# Side-chain swaps in a minibinder against ribosomal protein uL18

The target is large ribosomal subunit protein uL18 from Candidatus Berkelbacteria.

Target sequence: MYQVPNRTTKRLARVRRIRAKLQGTAMRPRLSVHRSLTTLSAQLINDELGQTILAADSRGLTGKPVEKATLLGKKLADLAKTAGVAQIVFDRRGYKYHGQISSLATALRANGLEF

Starting binder sequence: SKEELLQDLREYMRNYYKIVARINRKLADPSSSREEKRQLRRIRRGMRRDFREILRAVLRELQ

Co-folded model of the target and the binder:
């Protein structure tokens, strides 16, 4: 394939990085879940920057553990959508996909997050 | 091309202002919790910084 001169190749690489940033605002941050005996919590993390974008937990929510997980999912999805996040990577961290974990995931999808 | 870069910038700016407007409405909503508003302000601050940086980079490339 035709290759442009070295100077033009550097410009093309720069332009590609700029365009990736312009388009990469739809990047898929990771939703990392943690469960204790009394609390379900999650963080939405930008792994490339090592930054937590947002976090929430089930403290102060009422109901059975599954019902709390559903409410937490709605709360997280509302915050994420407000911040322009549409797609995530769901990281269940070795927890089995049922009970609270599946309820959280179902609520996230029901409230508009894709994964 | 420069035309594609400008189109991408227009789309980025449209999305940026839409998101900022949505955040501002949530911040003005008295039913939003203090913790929620704090997180939204942090997100908005980061978005403003990123906007300035990307705009500067795009404009430099167009010259």

All structures and binding outcomes here are computed predictions, not measurements.

## 1. L5A+R22K

The starting binder, the first working design, has no reliable pose, so its Leu5 and Arg22, both in helix 1, have no assignable partners. With L5A+R22K, predicted binding is diminished. The mutant also lacks a reliable pose, leaving no contacts to explain the decline.

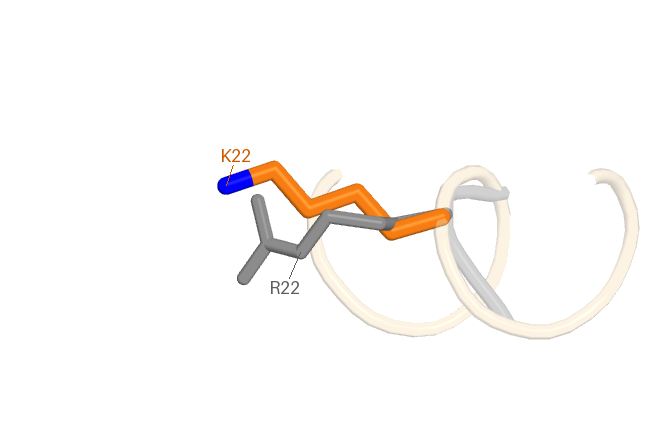
R22K, with the old binder laid onto the new pose, the old side chain gray and the new one orange; target residues, blue in the close-ups, are too distant to be drawn here. The close-ups each come from a single predicted structure, whose polar contacts are dashed; the text follows the consensus of the predictions, so the two can differ.

## 2. D8E+D50F

These swaps replace Asp8 in binder helix 1 and Asp50 in helix 2, neither with known contacts. The variant is predicted to be affinity-enhancing and becomes the working design.

A credible pose now appears. Glu8 lies against target Arg19, forms a salt bridge with it and hydrogen-bonds to Gln23, while Phe50 rests on target Lys21 and Leu49. Longer reach and added nonpolar surface may both help, but their shares cannot be separated.

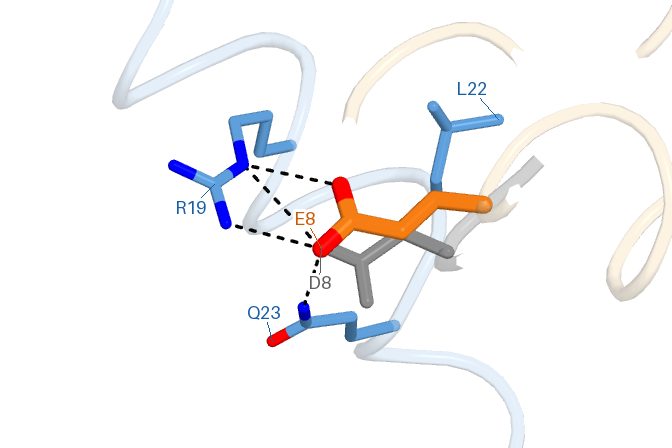
D8E beside target Arg19, Leu22 and Gln23.

## 3. E8D+K26E

In helix 1, Glu8 engages target Arg19 and Gln23, and Lys26 leans on target Thr82. Placed in the working design, E8D+K26E shifts predicted binding unfavorably. The pose becomes uncertain. Aspartate may be too short for Glu8's partners, though the charge reversal at position 26 could also be responsible.

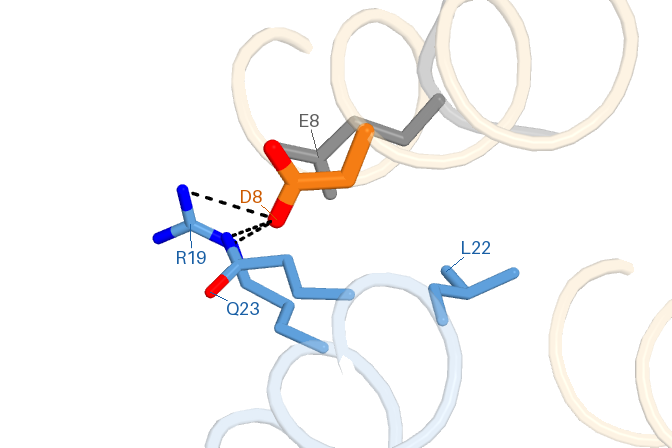
E8D with target Arg19, Leu22 and Gln23.

## 4. E8L

This swap removes the carboxylate that binder Glu8 offers target Arg19 and Gln23. The prediction for E8L is roughly affinity-neutral, and the working design keeps Glu8. Leucine nestles against target Arg19, Leu22 and Gln23, so nonpolar contact apparently makes up for the lost salt bridge and hydrogen bond.

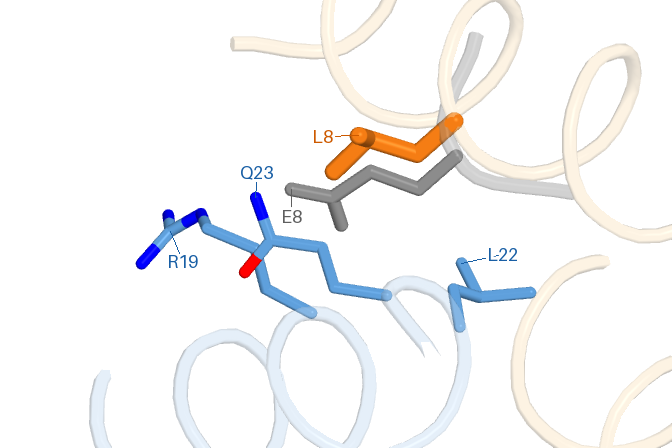
E8L among target Arg19, Leu22 and Gln23.

## 5. E61Y

Glu61, near the end of helix 2, forms salt bridges with target Arg11 and Arg14 and lies against Arg14, Val15 and Ile18. In mutant E61Y, modelled binding is diminished.

Tyrosine retains only Val15. Elsewhere, binder Leu5 gains contact with target Ile18 as Ile54 loses it, and Glu8 gives up its hydrogen bond to target Gln23. A neutral ring probably cannot replace an acid beside these arginines.

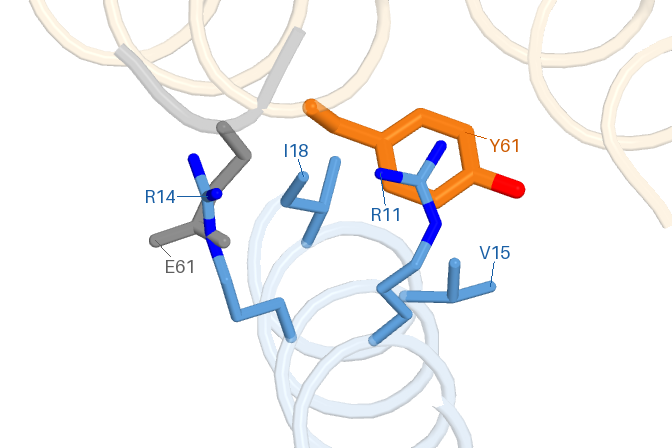
E61Y near target Arg11, Arg14, Val15 and Ile18.

## 6. E8L+I54E

The swap at Glu8, partner of target Arg19 and Gln23, is now paired with one at Ile54, which sits in helix 2 against target Ile18, Lys21 and Leu22. The variant is computed to be strongly affinity-lowering, with no dependable pose. Because E8L alone was tolerated, I54E is the likely cause: it would press a charge into a largely nonpolar patch.

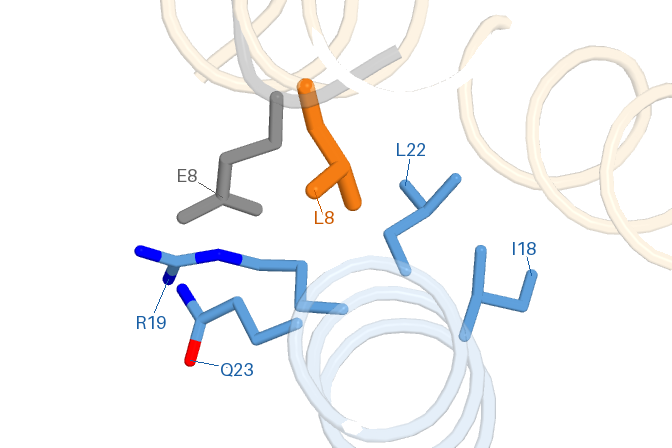
E8L, with the variant laid onto the earlier design's pose, beside target Ile18, Arg19, Leu22 and Gln23.

## 7. I43M+A57V

In helix 2, Ile43 contacts target Leu54 and Ala83, and Ala57 meets target Ile18. Together, I43M+A57V shift predicted binding sharply for the worse, and the binder no longer docks convincingly. Both swaps stay nonpolar, which suggests that shape matters at one or both sites.

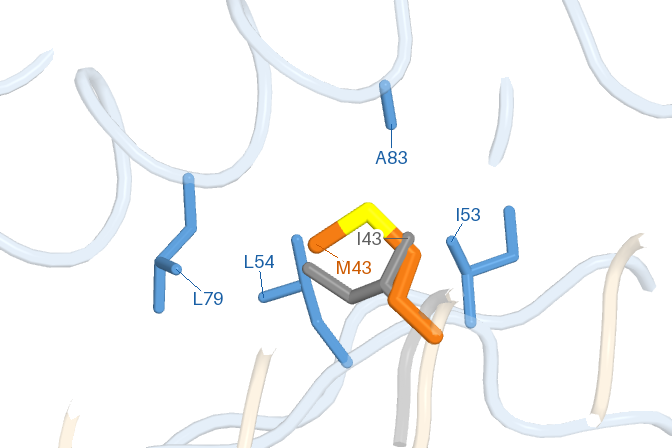
I43M with target Ile53, Leu54, Leu79 and Ala83.

## 8. I19L

Binder Ile19, in helix 1, rests on target Ala83 and Gly84, where a helix gives way to a loop. The prediction for I19L is strongly affinity-reducing, and no clear pose remains. Leucine is the same size but branches farther from the backbone, so the fit against these small residues seems to depend on isoleucine's shape.

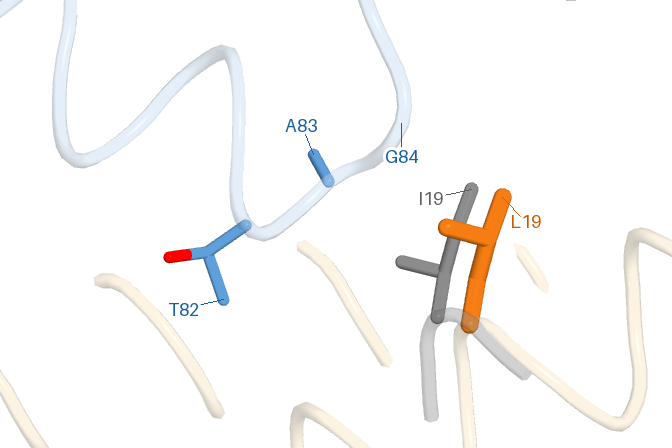
I19L beside target Thr82, Ala83 and Gly84.

## 9. Y12L

Tyr12 in helix 1 covers target Leu22 and Thr25. For mutant Y12L, expected binding is diminished. Its placement is uncertain, perhaps because leucine cannot span both residues as the broad ring does.

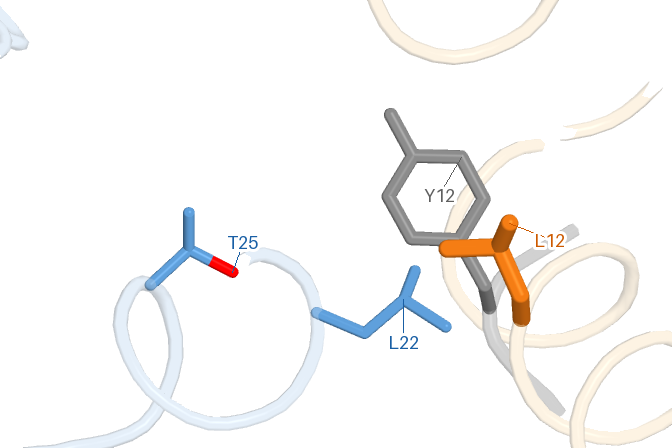
Y12L facing target Leu22 and Thr25.

## 10. Q39N+I43E

Gln39 in helix 2 hydrogen-bonds to the backbone of target Ala55 and touches Leu79, while Ile43 lies on target Leu54 and Ala83. Variant Q39N+I43E is predicted to be strongly affinity-lowering and has no trustworthy pose. The shorter amide may miss the backbone, and the acid would face nonpolar groups; either could suffice.

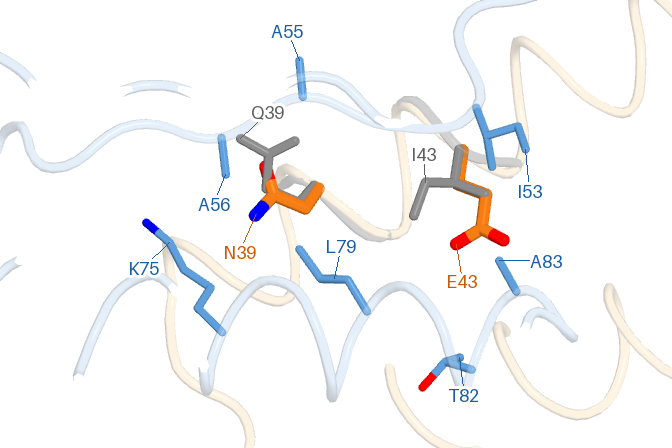
Q39N+I43E, laid onto the earlier design's pose, with target Ile53, Ala55, Ala56, Lys75, Leu79, Thr82 and Ala83.

## 11. I23F+L40I

Ile23 in helix 1 only grazes target Thr82, whereas Leu40 in helix 2 sits against Leu79 and Thr82. Introducing I23F+L40I shifts modelled binding very unfavorably, leaving the pose unresolved. A bulky ring or altered branching could disturb how the two helices meet this surface, but neither swap is isolated.

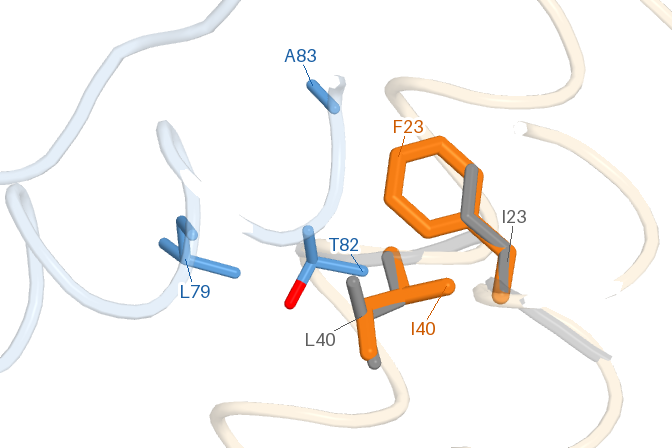
I23F+L40I, laid onto the earlier design's pose, near target Leu79, Thr82 and Ala83.

## 12. R22K

Binder Arg22, in helix 1, hydrogen-bonds to the backbone of target Lys81 and Thr82 and lies along Thr82. The prediction for R22K is strongly affinity-reducing, with no settled pose. Positive charge alone is not enough. Arginine's guanidinium group can donate hydrogen bonds to neighboring carbonyls at a helix end, an arrangement lysine probably cannot reproduce.

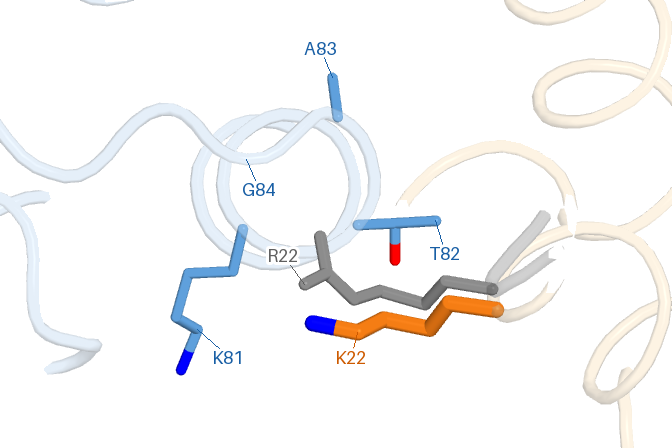
R22K beside target Lys81, Thr82, Ala83 and Gly84.

## 13. R22L+A57K

This mutant replaces Arg22, which holds the target backbone at Lys81 and Thr82, and Ala57, which meets target Ile18. Predicted binding is greatly diminished, and docking becomes unreliable. Leucine's side chain cannot hydrogen-bond, and lysine brings length and charge to a small nonpolar contact, so both are plausible causes.

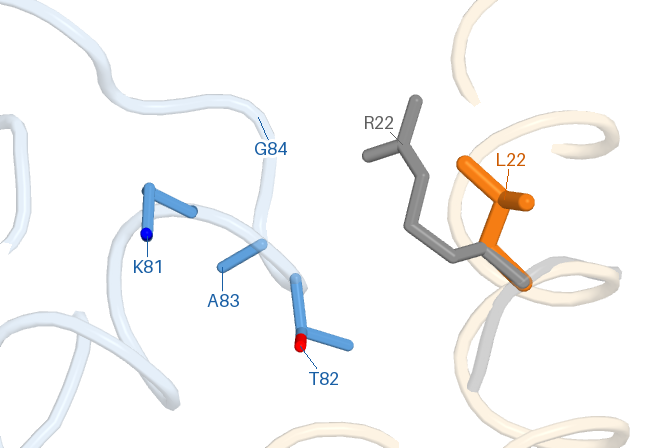
R22L, with the variant laid onto the earlier design's pose, near target Lys81, Thr82, Ala83 and Gly84.

## 14. E8W+R22H

Aromatic rings replace Glu8, which engages target Arg19 and Gln23, and Arg22, which engages Lys81 and Thr82. The variant is computed to be strongly affinity-lowering, without a credible pose. Histidine may fall short of the target backbone. Since even lysine was a poor substitute there, this mutant says little about tryptophan at position 8.

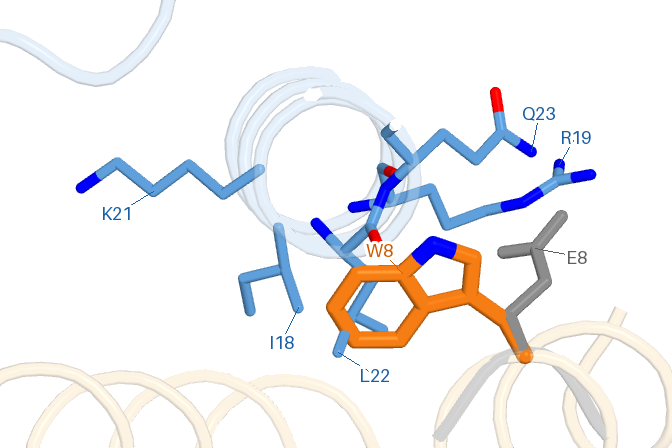
E8W, with the variant laid onto the earlier design's pose, among target Ile18, Arg19, Lys21, Leu22 and Gln23.

## 15. N15R

Asn15 in helix 1 has no lasting contact with the target. Placed in the working design, N15R shifts predicted binding very favorably and is carried forward. Arg15 hydrogen-bonds to target Thr25, presumably by reaching across a gap that asparagine could not span.

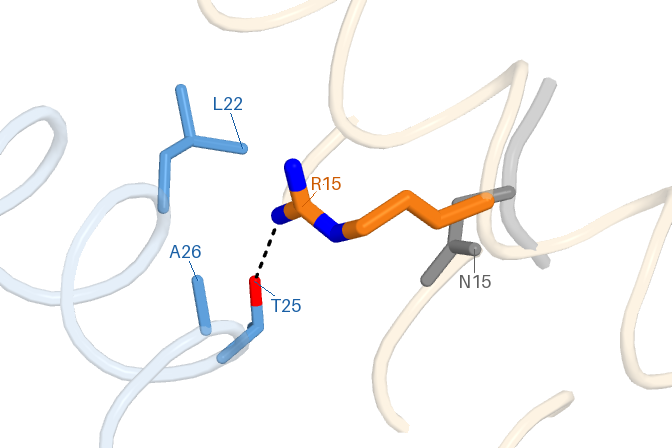
N15R with target Leu22, Thr25 and Ala26.

## 16. I43R+F50Y

In helix 2, Ile43 contacts target Leu54 and Ala83, and Phe50 now rests on target Lys21, Thr25 and Leu49. The prediction for I43R+F50Y is strongly affinity-reducing, and the pose is no longer well defined. Both swaps put polar groups into contacts made by nonpolar side chains, and either could carry the penalty.

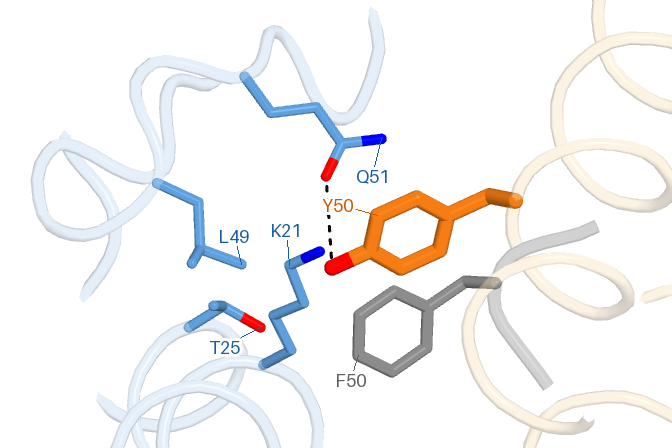
F50Y near target Lys21, Thr25, Leu49 and Gln51.

## 17. M47K

Met47 in helix 2 has no persistent partner on the target. In mutant M47K, modelled binding is greatly diminished. Yet lysine touches target Ala83 and hydrogen-bonds to its backbone, so the contacts do not explain the result. Methionine may support the binder's own packing, or the new charge may be costly to bury.

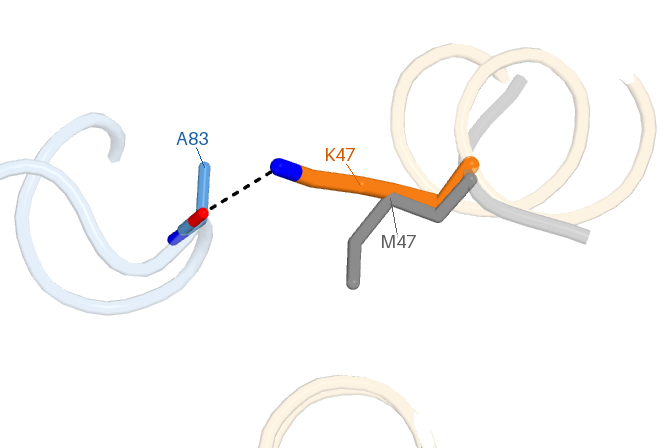
M47K beside target Ala83.

## 18. E35D+E36D

Early in helix 2, Glu35 forms a salt bridge with target Lys75, and Glu36 just brushes target Leu79. Variant E35D+E36D is predicted to be affinity-enhancing and becomes the working design.

Asp35 makes only marginal contact with Lys75, while Asp36 takes over the salt bridge and settles against Leu79. The shorter acids seem to place the charge better, though the gain can be credited only to the pair.

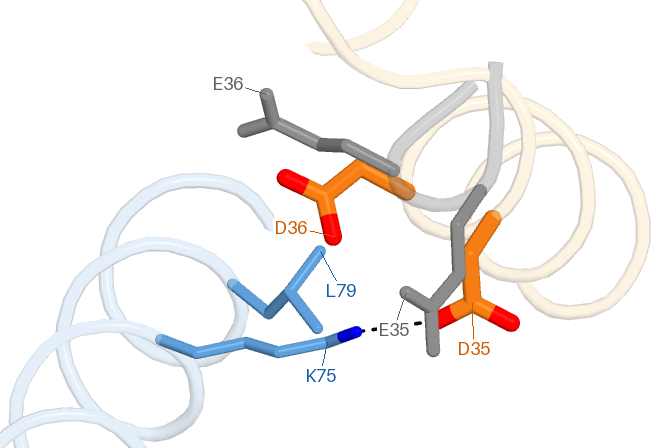
E35D+E36D with target Lys75 and Leu79.

## 19. E8K+Q39R

Binder Glu8 lies against target Arg19, Leu22 and Gln23, keeping its salt bridge and hydrogen bond, and Gln39 bonds to the backbone of target Ala55. Introducing E8K+Q39R shifts predicted binding sharply for the worse, with no reliable pose. Lysine may be repelled by Arg19, and arginine may not fit the glutamine's site. Neither swap is kept.

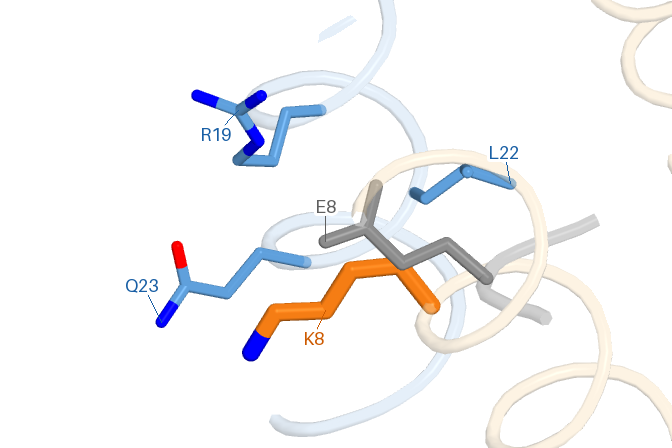
E8K facing target Arg19, Leu22 and Gln23.

## What the predictions favor

The best design carries D8E+N15R+E35D+E36D+D50F. It has a confidently modelled interface and is predicted to bind far better than the starting binder.

Final binder sequence: SKEELLQELREYMRRYYKIVARINRKLADPSSSRDDKRQLRRIRRGMRRFFREILRAVLRELQ

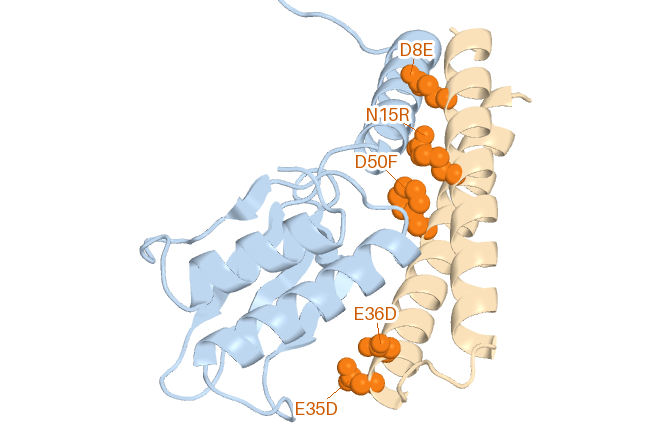
The final complex, with the target pale blue, the binder pale orange and side chains that differ from the start as orange spheres.

Along the target helix running through Arg14 to Thr25, the predictions favor nonpolar cover flanked by polar contacts. Binder Tyr12, Phe50, Ile54 and Ala57 together cover target Ile18, Lys21, Leu22 and Thr25. Glu61 pairs with target Arg14, and Glu4 and Glu8 with Arg19, although leucine serves about as well at position 8. The long side chain of binder Arg15, reaching target Thr25, gives the clearest single gain.

Around target Leu79 to Gly84, they favor exact shape and hydrogen bonding: isoleucine at binder position 19, and arginine at 22 to hold the backbone. On weaker evidence from paired swaps, they also support Leu40 and Ile43 for nonpolar contact, Gln39 for the backbone of target Ala55, and aspartates at 35 and 36 beside target Lys75.

The predictions argue against charge at binder positions 47 and 54, and probably 43, against trading the ring at 12 for leucine, and against giving up the acid at 61. They also discourage treating similar residues as interchangeable, since leucine for Ile19 and lysine for Arg22 each bring a large predicted loss.